# A minibinder against a Nocardia PucR family regulator

A helical methionine lay at the centre of the binding site on this target, a PucR family transcriptional regulator from Nocardia. Alanines, a valine and an isoleucine extended the nonpolar surface around it, with charged residues at the rim.

Target sequence: MEYTLARSGAARADLAAVLNPLDDQPQLAQTLELYLDTDFNQLATARALYVHRNTVTYRLSRIHELTGFDPASTAGAVQLAAARMARRIHSGHFTG

Starting binder: DEEELEDFSDEELEELEKEVKANKKLMRRIIRIAYKEVRDFKKKNPDDKKAVRAVLKEAKSIEKIARRYLAFLDRLEKEIKKRRAKLKAS

Predicted starting complex, target first:
């Protein structure tokens, strides 16, 4: 049995598109990227961004509003991690 | 999904594979922590069966989502390995 967040083409496309609202929000996109890279650690994210932890908290609430997933909850953070991975493989490629 | 990796170099696939493995470890840790919290809560509150059931329900919800992502990551890891094998054969 497969446990995936994107089991069909339509569901996978919807998951990859979750992050589209952040395309015009570079500070929010950067904050989410570091948050996911620090294993959902708000303090580590604040340190990496050189901002106060309250700034990260605020930005995560904005990401929640824009994407529909709450990064501060474990379930929401996992969903956003999956969306980032789906987007990387769906629309991203590297020329070597 | 499988054709999406055709434009990745072997070096890019190696880096993606490392990220997939790190995410799998994190998901397994998240599940482990969720159930450790249930066990610890039961120890501190052995007579509050309703609260224990609620904490267990939350852990199961977290596990369901984490296992969904693990299944996706497992599939992606297999495709990465398949693509890297093709690059070595050419």
């Amino acid at each position: 049995m497969e446990y995936t967040l994107a089991r069909s083409g339509a569901a996978r496309a919807d998951l990859a598109a979750v992050l589209n609202p952040l395309d015009d929000q570079p500070q929010l996109a950067q904050t989410l990227e570091l948050y996911l890279d620090t294993d959902f650690n708000q303090l580590a994210t604040a340190r990496a961004l050189y901002v106060h932890r309250n700034t990260v908290t605020y930005r995560l609430s904005r990401i929640h509003e824009l994407t529909g997933f709450d990064p501060a909850s474990t379930a929401g953070a996992v969903q956003l991690a999956a969306a980032r991975m789906a987007r990387r493989i769906h629309s991203g490629h590297f020329t070597g | 999904d499988e054709e999406e990796l055709e434009d990745f170099s072997d070096e890019e696939l190696e880096e993606l594979e490392k990220e997939v493995k790190a995410n799998k470890k994190l998901m397994r840790r998240i599940i482990r922590i969720a159930y450790k919290e249930v066990r610890d809560f039961k120890k501190k509150n052995p007579d509050d069966k309703k609260a224990v059931r609620a904490v267990l329900k939350e852990a199961k919800s977290i596990e369901k989502i984490a296992r969904r992502y693990l299944a996706f990551l497992d599939r992606l890891e297999k495709e990465i390995k398949k693509r890297r094998a093709k690059l070595k054969a050419s």

That methionine, target M85, initially met E19 and V20 from the binder's second helix and Y69, F72, L73 and L76 from its third. Every structure and outcome here was computed, and none was measured in an assay. Each mutant was made from and compared with the working design, meaning the best so far, and its substitutions were carried forward only where stated.

## Along target V78, A81 and M85

N23L replaced a binder asparagine that only grazed target A81 and M85. Predicted binding was greatly reduced, and no reliable complex emerged. Leucine might seem suited to such nonpolar neighbours, so the contacts did not explain the loss.

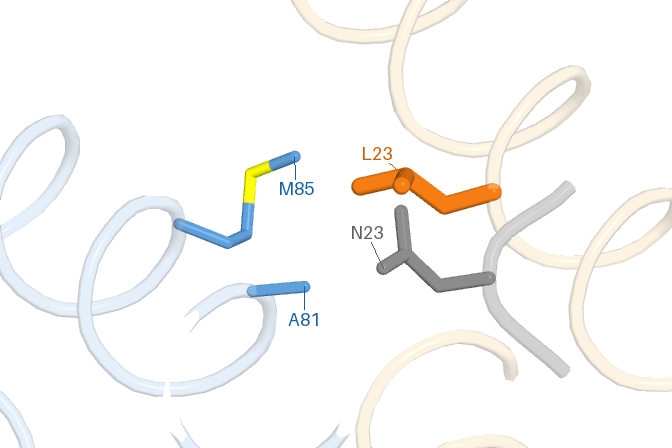
N23L beside target A81 and M85, with the old side chain gray, the new one orange and target residues blue. Dashes in these pictures mark polar contacts in a single prediction; a bond that most other predictions lack is treated as absent in the text.

I65A and A66V changed neighbours in the third helix, where I65 rested on target A75 and V78 and A66 hardly reached V78. Predicted binding improved, and this became the working design. A65 kept both contacts, V66 packed against V78, and binder F72 gained target A86, although binder L26 lost F40 and I30 lost T74. Redistributing bulk may have seated the helix better, but neither substitution was tested alone.

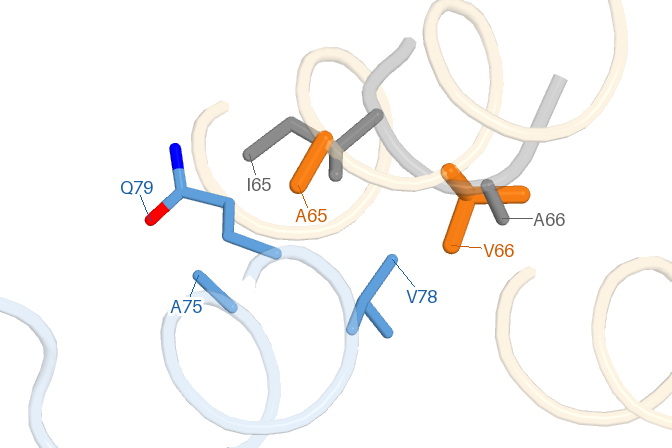
I65A and A66V with target A75, V78 and Q79.

## The third helix and its neighbours

F8Q altered a binder loop residue that brushed target R88 and H93, while F72L removed a ring lying against R12, M85, A86 and I89. The pair was predicted to weaken binding sharply. The binder could not be placed with confidence, perhaps because leucine filled less of the ring's space, though F8Q may have contributed.

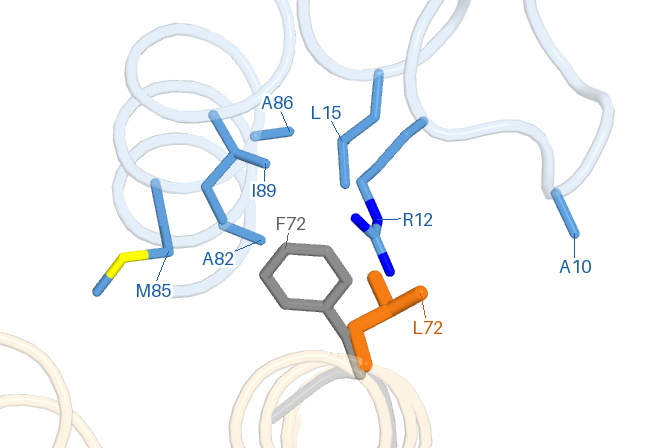
F72L overlaid on the earlier pose, among target R12, M85, A86 and I89.

E12M and I62S changed binder residues touching target F94 and T74, respectively. Predicted binding was reduced. Both new side chains kept those partners, but binder V66 lost target V78, suggesting a shift of the third helix that could not be assigned to either substitution.

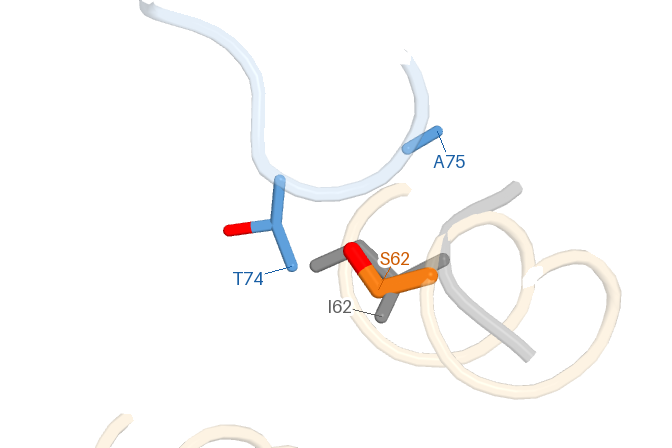
I62S near target T74 and A75.

F72Y added a hydroxyl to the binder ring bordered by target R12, M85, A86 and I89. This greatly reduced predicted binding and left the binder's position uncertain. The largely nonpolar recess probably offered the hydroxyl too little room or no suitable hydrogen-bond partner.

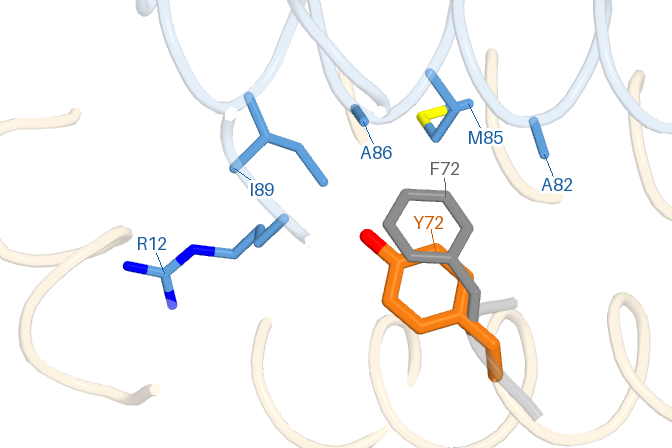
F72Y with target R12, A82, M85, A86 and I89.

L73R put a charge where the binder's leucine lightly met target M85. Predicted binding fell steeply, with no dependable arrangement of the two chains. Burying arginine beside the target's nonpolar strip was a likely cost.

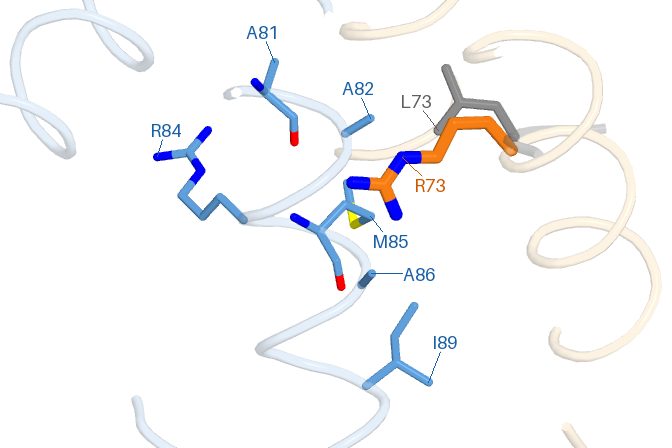
L73R superimposed on the earlier pose, near target A82, R84 and M85.

L76M exchanged a binder leucine that leaned on target M85 and I89 for methionine. The substitution was predicted to weaken binding severely, and it gave no trustworthy complex. Since both side chains are nonpolar, leucine's branched, less flexible shape may have mattered.

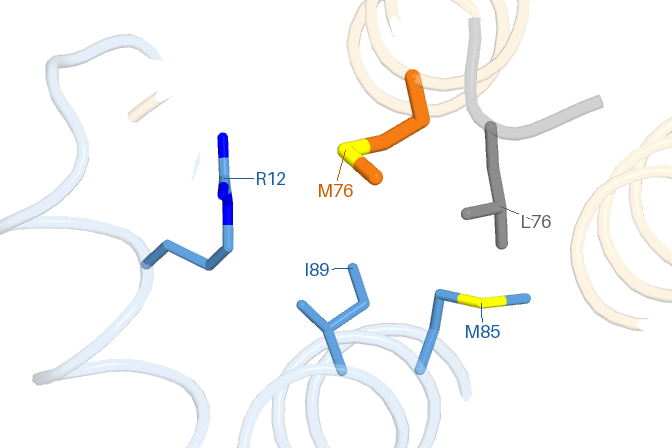
L76M beside target R12, M85 and I89.

V20T and V66F came together, at one binder valine skimming target M85 and another seated on V78. Predicted binding was much reduced, and the docking became uncertain. Phenylalanine may have crowded V78, while threonine's hydroxyl may have been poorly accommodated near M85.

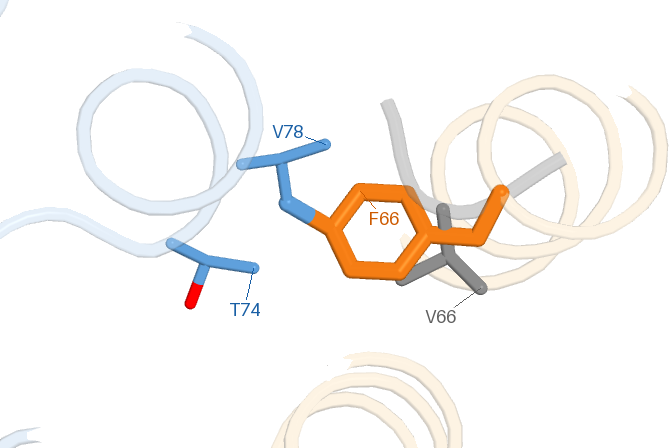
V66F with target T74 and V78.

E4R reversed the charge of a binder residue that touched target I89 and hydrogen-bonded to H90, and Y69K replaced a ring covering V78, A81 and A82. Together they strongly reduced predicted binding, leaving no convincing bound structure. Lysine was probably a poor cover for that nonpolar patch, and arginine may have been repelled by target R12.

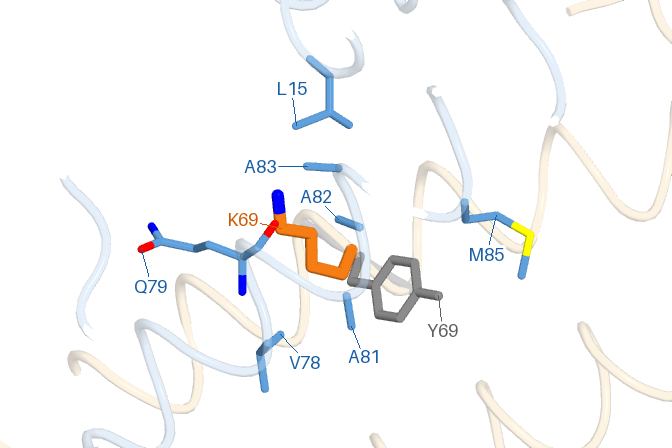
Y69K laid onto the earlier pose, with target V78, A81, A82 and M85.

V66I added one carbon to the binder valine resting on target V78. The drop in predicted binding was large. I66 still touched V78, but the distant hydrogen bond between binder E4 and target H90 disappeared. A tight size limit would fit both this mutant and the one containing V66F, although the contacts did not establish it.

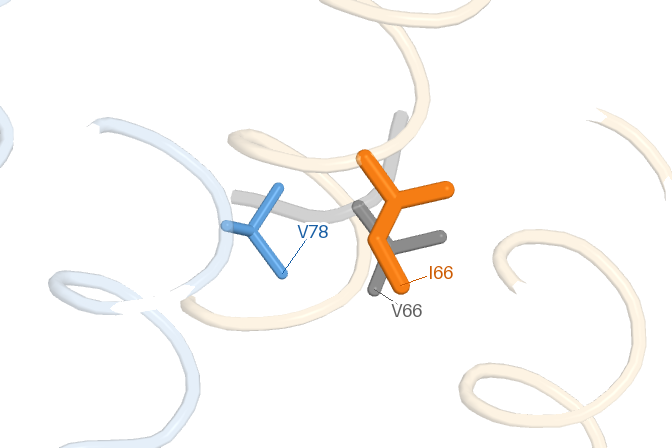
V66I next to target V78.

## The loops around target D39 and F94

L26Q introduced an amide where the binder's leucine lay against target D39. It was predicted to strengthen binding and joined I65A and A66V in the working design. Q26 hydrogen-bonded to D39 and to the backbone of target L36. Elsewhere, binder L16 gained target I89, and binder R75 approached the like-charged target R7. The likely benefit was giving polar groups at the rim a partner that leucine could not provide.

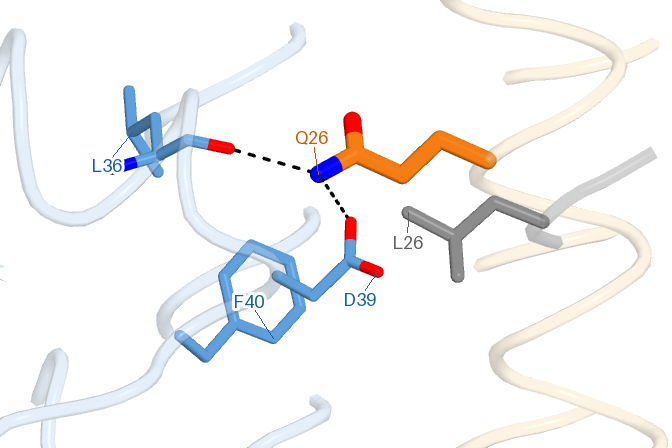
L26Q with target L36, D39 and F40.

F8E and L73Y replaced a binder ring that by then lay on target G92 and F94 and a leucine contacting M85. Predicted binding was greatly reduced, without a reliable placement. Either the loss of aromatic packing in the loop or a larger, more polar group beside M85 could have been responsible.

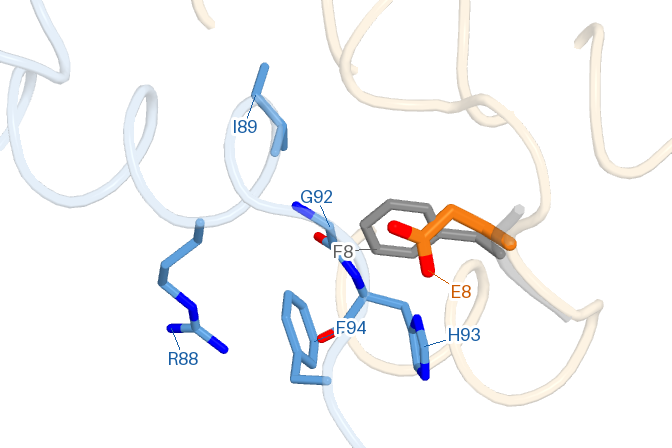
F8E overlaid on the earlier pose, near target G92, H93 and F94.

E58D shortened a third-helix glutamate that had no consistent contact with the target. Predicted binding declined sharply. D58 also lacked a steady partner, while binder R68 gained target L5 and binder R75 moved away from target R7. These changes did not explain the result, though aspartate's lower helix propensity might have played a part.

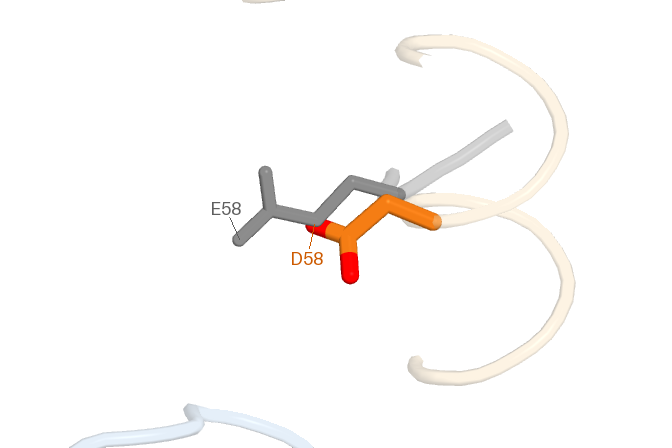
E58D, with no target residue close enough to be drawn.

F8T and L16W changed two binder residues that shared target F94, with F8 also touching G92 and L16 touching I89. This mutant was predicted to bind far more weakly, and its bound geometry was unresolved. Tryptophan may have been too bulky, or threonine too small to replace the ring.

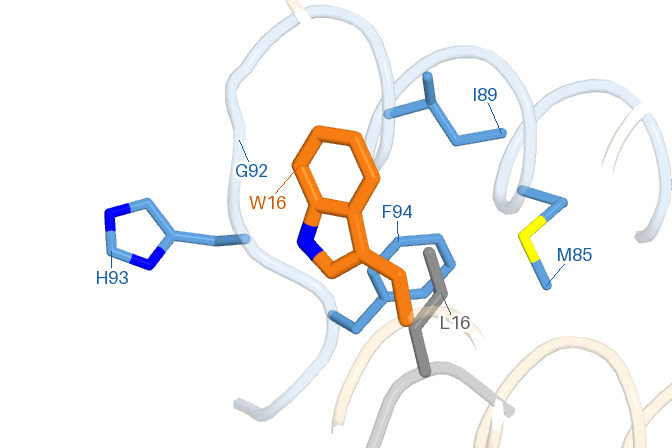
L16W among target M85, I89, H93 and F94.

## The charged rim and the nonpolar strip

E19S removed a binder glutamate that touched target M85 and formed a salt bridge with R88, while Y69E replaced the ring spanning V78, A81, A82 and M85. A large reduction in predicted binding followed, with no credible complex. As in the mutant containing Y69K, a charge probably suited this patch poorly, but losing the salt bridge could also have mattered.

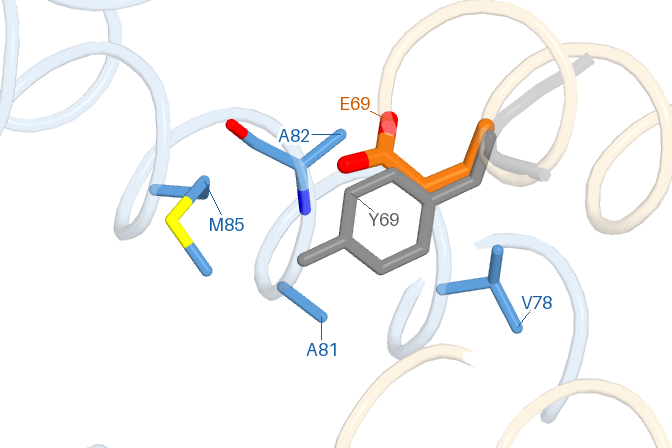
Y69E superimposed on the earlier pose, over target V78, A81, A82 and M85.

L16Y enlarged the binder residue against target I89 and F94, and R29V removed the arginine paired with target D39. Predicted binding was heavily reduced, and the binder's location became doubtful. Crowding at position 16 and loss of the ion pair were both plausible causes.

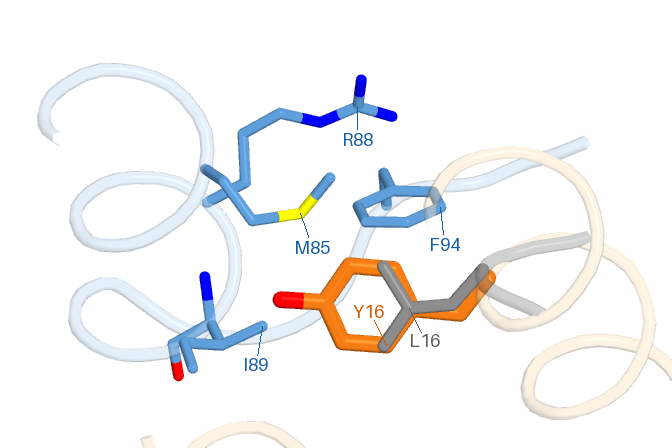
L16Y laid onto the earlier pose, beside target M85, R88, I89 and F94.

I62T changed the binder isoleucine on target T74, and R68A truncated an arginine that formed a salt bridge with target E2. Predicted binding improved, so both entered the working design. T62 stayed on T74, A68 had no steady partner, and binder L16 lost target F94. Binder R75 also left target R7, possibly easing repulsion, although the same separation had accompanied the decline with E58D. Threonine retains the branching that serine lacks, which may have suited position 62, but neither substitution could be credited separately.

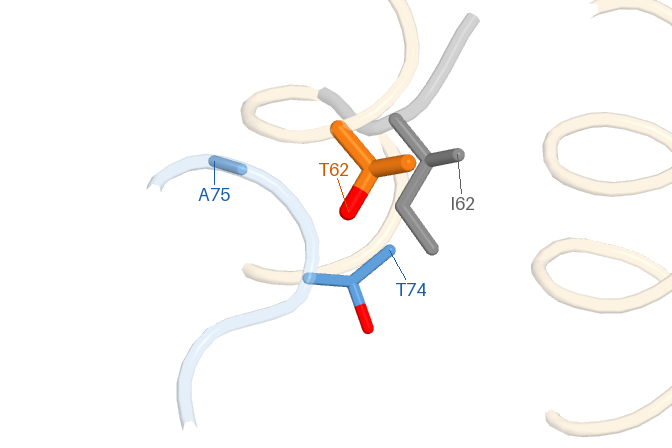
I62T near target T74 and A75.

R29L and L73F replaced the binder's salt-bridge partner for target D39 and its leucine against M85. The combination was predicted to weaken binding greatly. L29 made no steady contact, whereas F73 reached both A82 and M85. Binder E15 and L16 gained target F94 and Q26 gained F40, but binder A65 lost A75 and V78, and Y69 lost its hydrogen bond to the A81 backbone. The larger ring may have displaced the third helix, compounding the missing salt bridge.

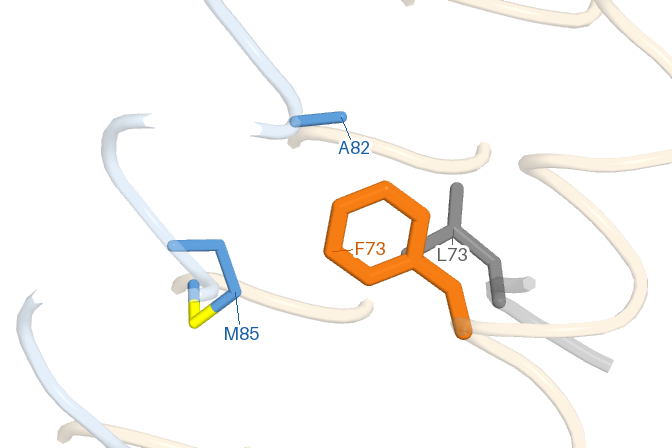
L73F against target A82 and M85.

## The whole interface

The best design carried L26Q, I62T, I65A, A66V and R68A. Its predicted binding was greatly improved over the start, and its interface was modelled with confidence.

Final binder: DEEELEDFSDEELEELEKEVKANKKQMRRIIRIAYKEVRDFKKKNPDDKKAVRAVLKEAKSTEKAVRAYLAFLDRLEKEIKKRRAKLKAS

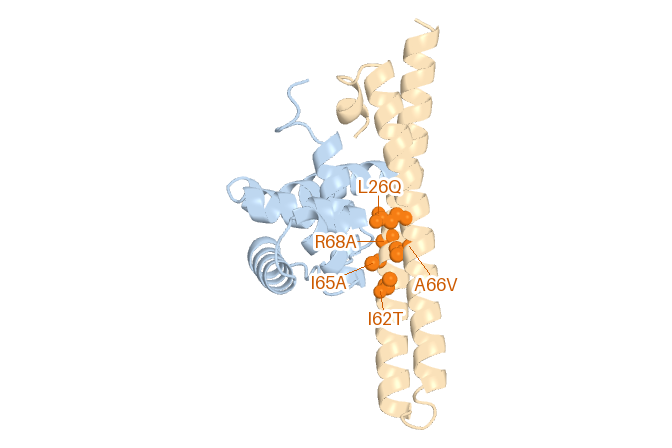
The final complex, with the target pale blue, the binder pale orange and side chains that differ from the start as orange spheres.

The predictions favored a closely fitted nonpolar face over the target strip from V78 to I89. On the binder, that meant tyrosine at 69, phenylalanine without a hydroxyl at 72, leucines at 73 and 76, and the compact pair A65 and V66. Evidence for Y69, as for F8, L16 and T62, came only from combined substitutions.

At the rim, the predictions favored polar partners, most clearly binder Q26 for target L36 and D39. The best design also paired binder R29 with target D39, E19 with R88, and E4 and E79 with R12. The computed outcomes argued against charges over the nonpolar strip, extra bulk at binder positions 16, 66 and 73, and assuming that positions with little contact, such as N23 and E58, were free to change.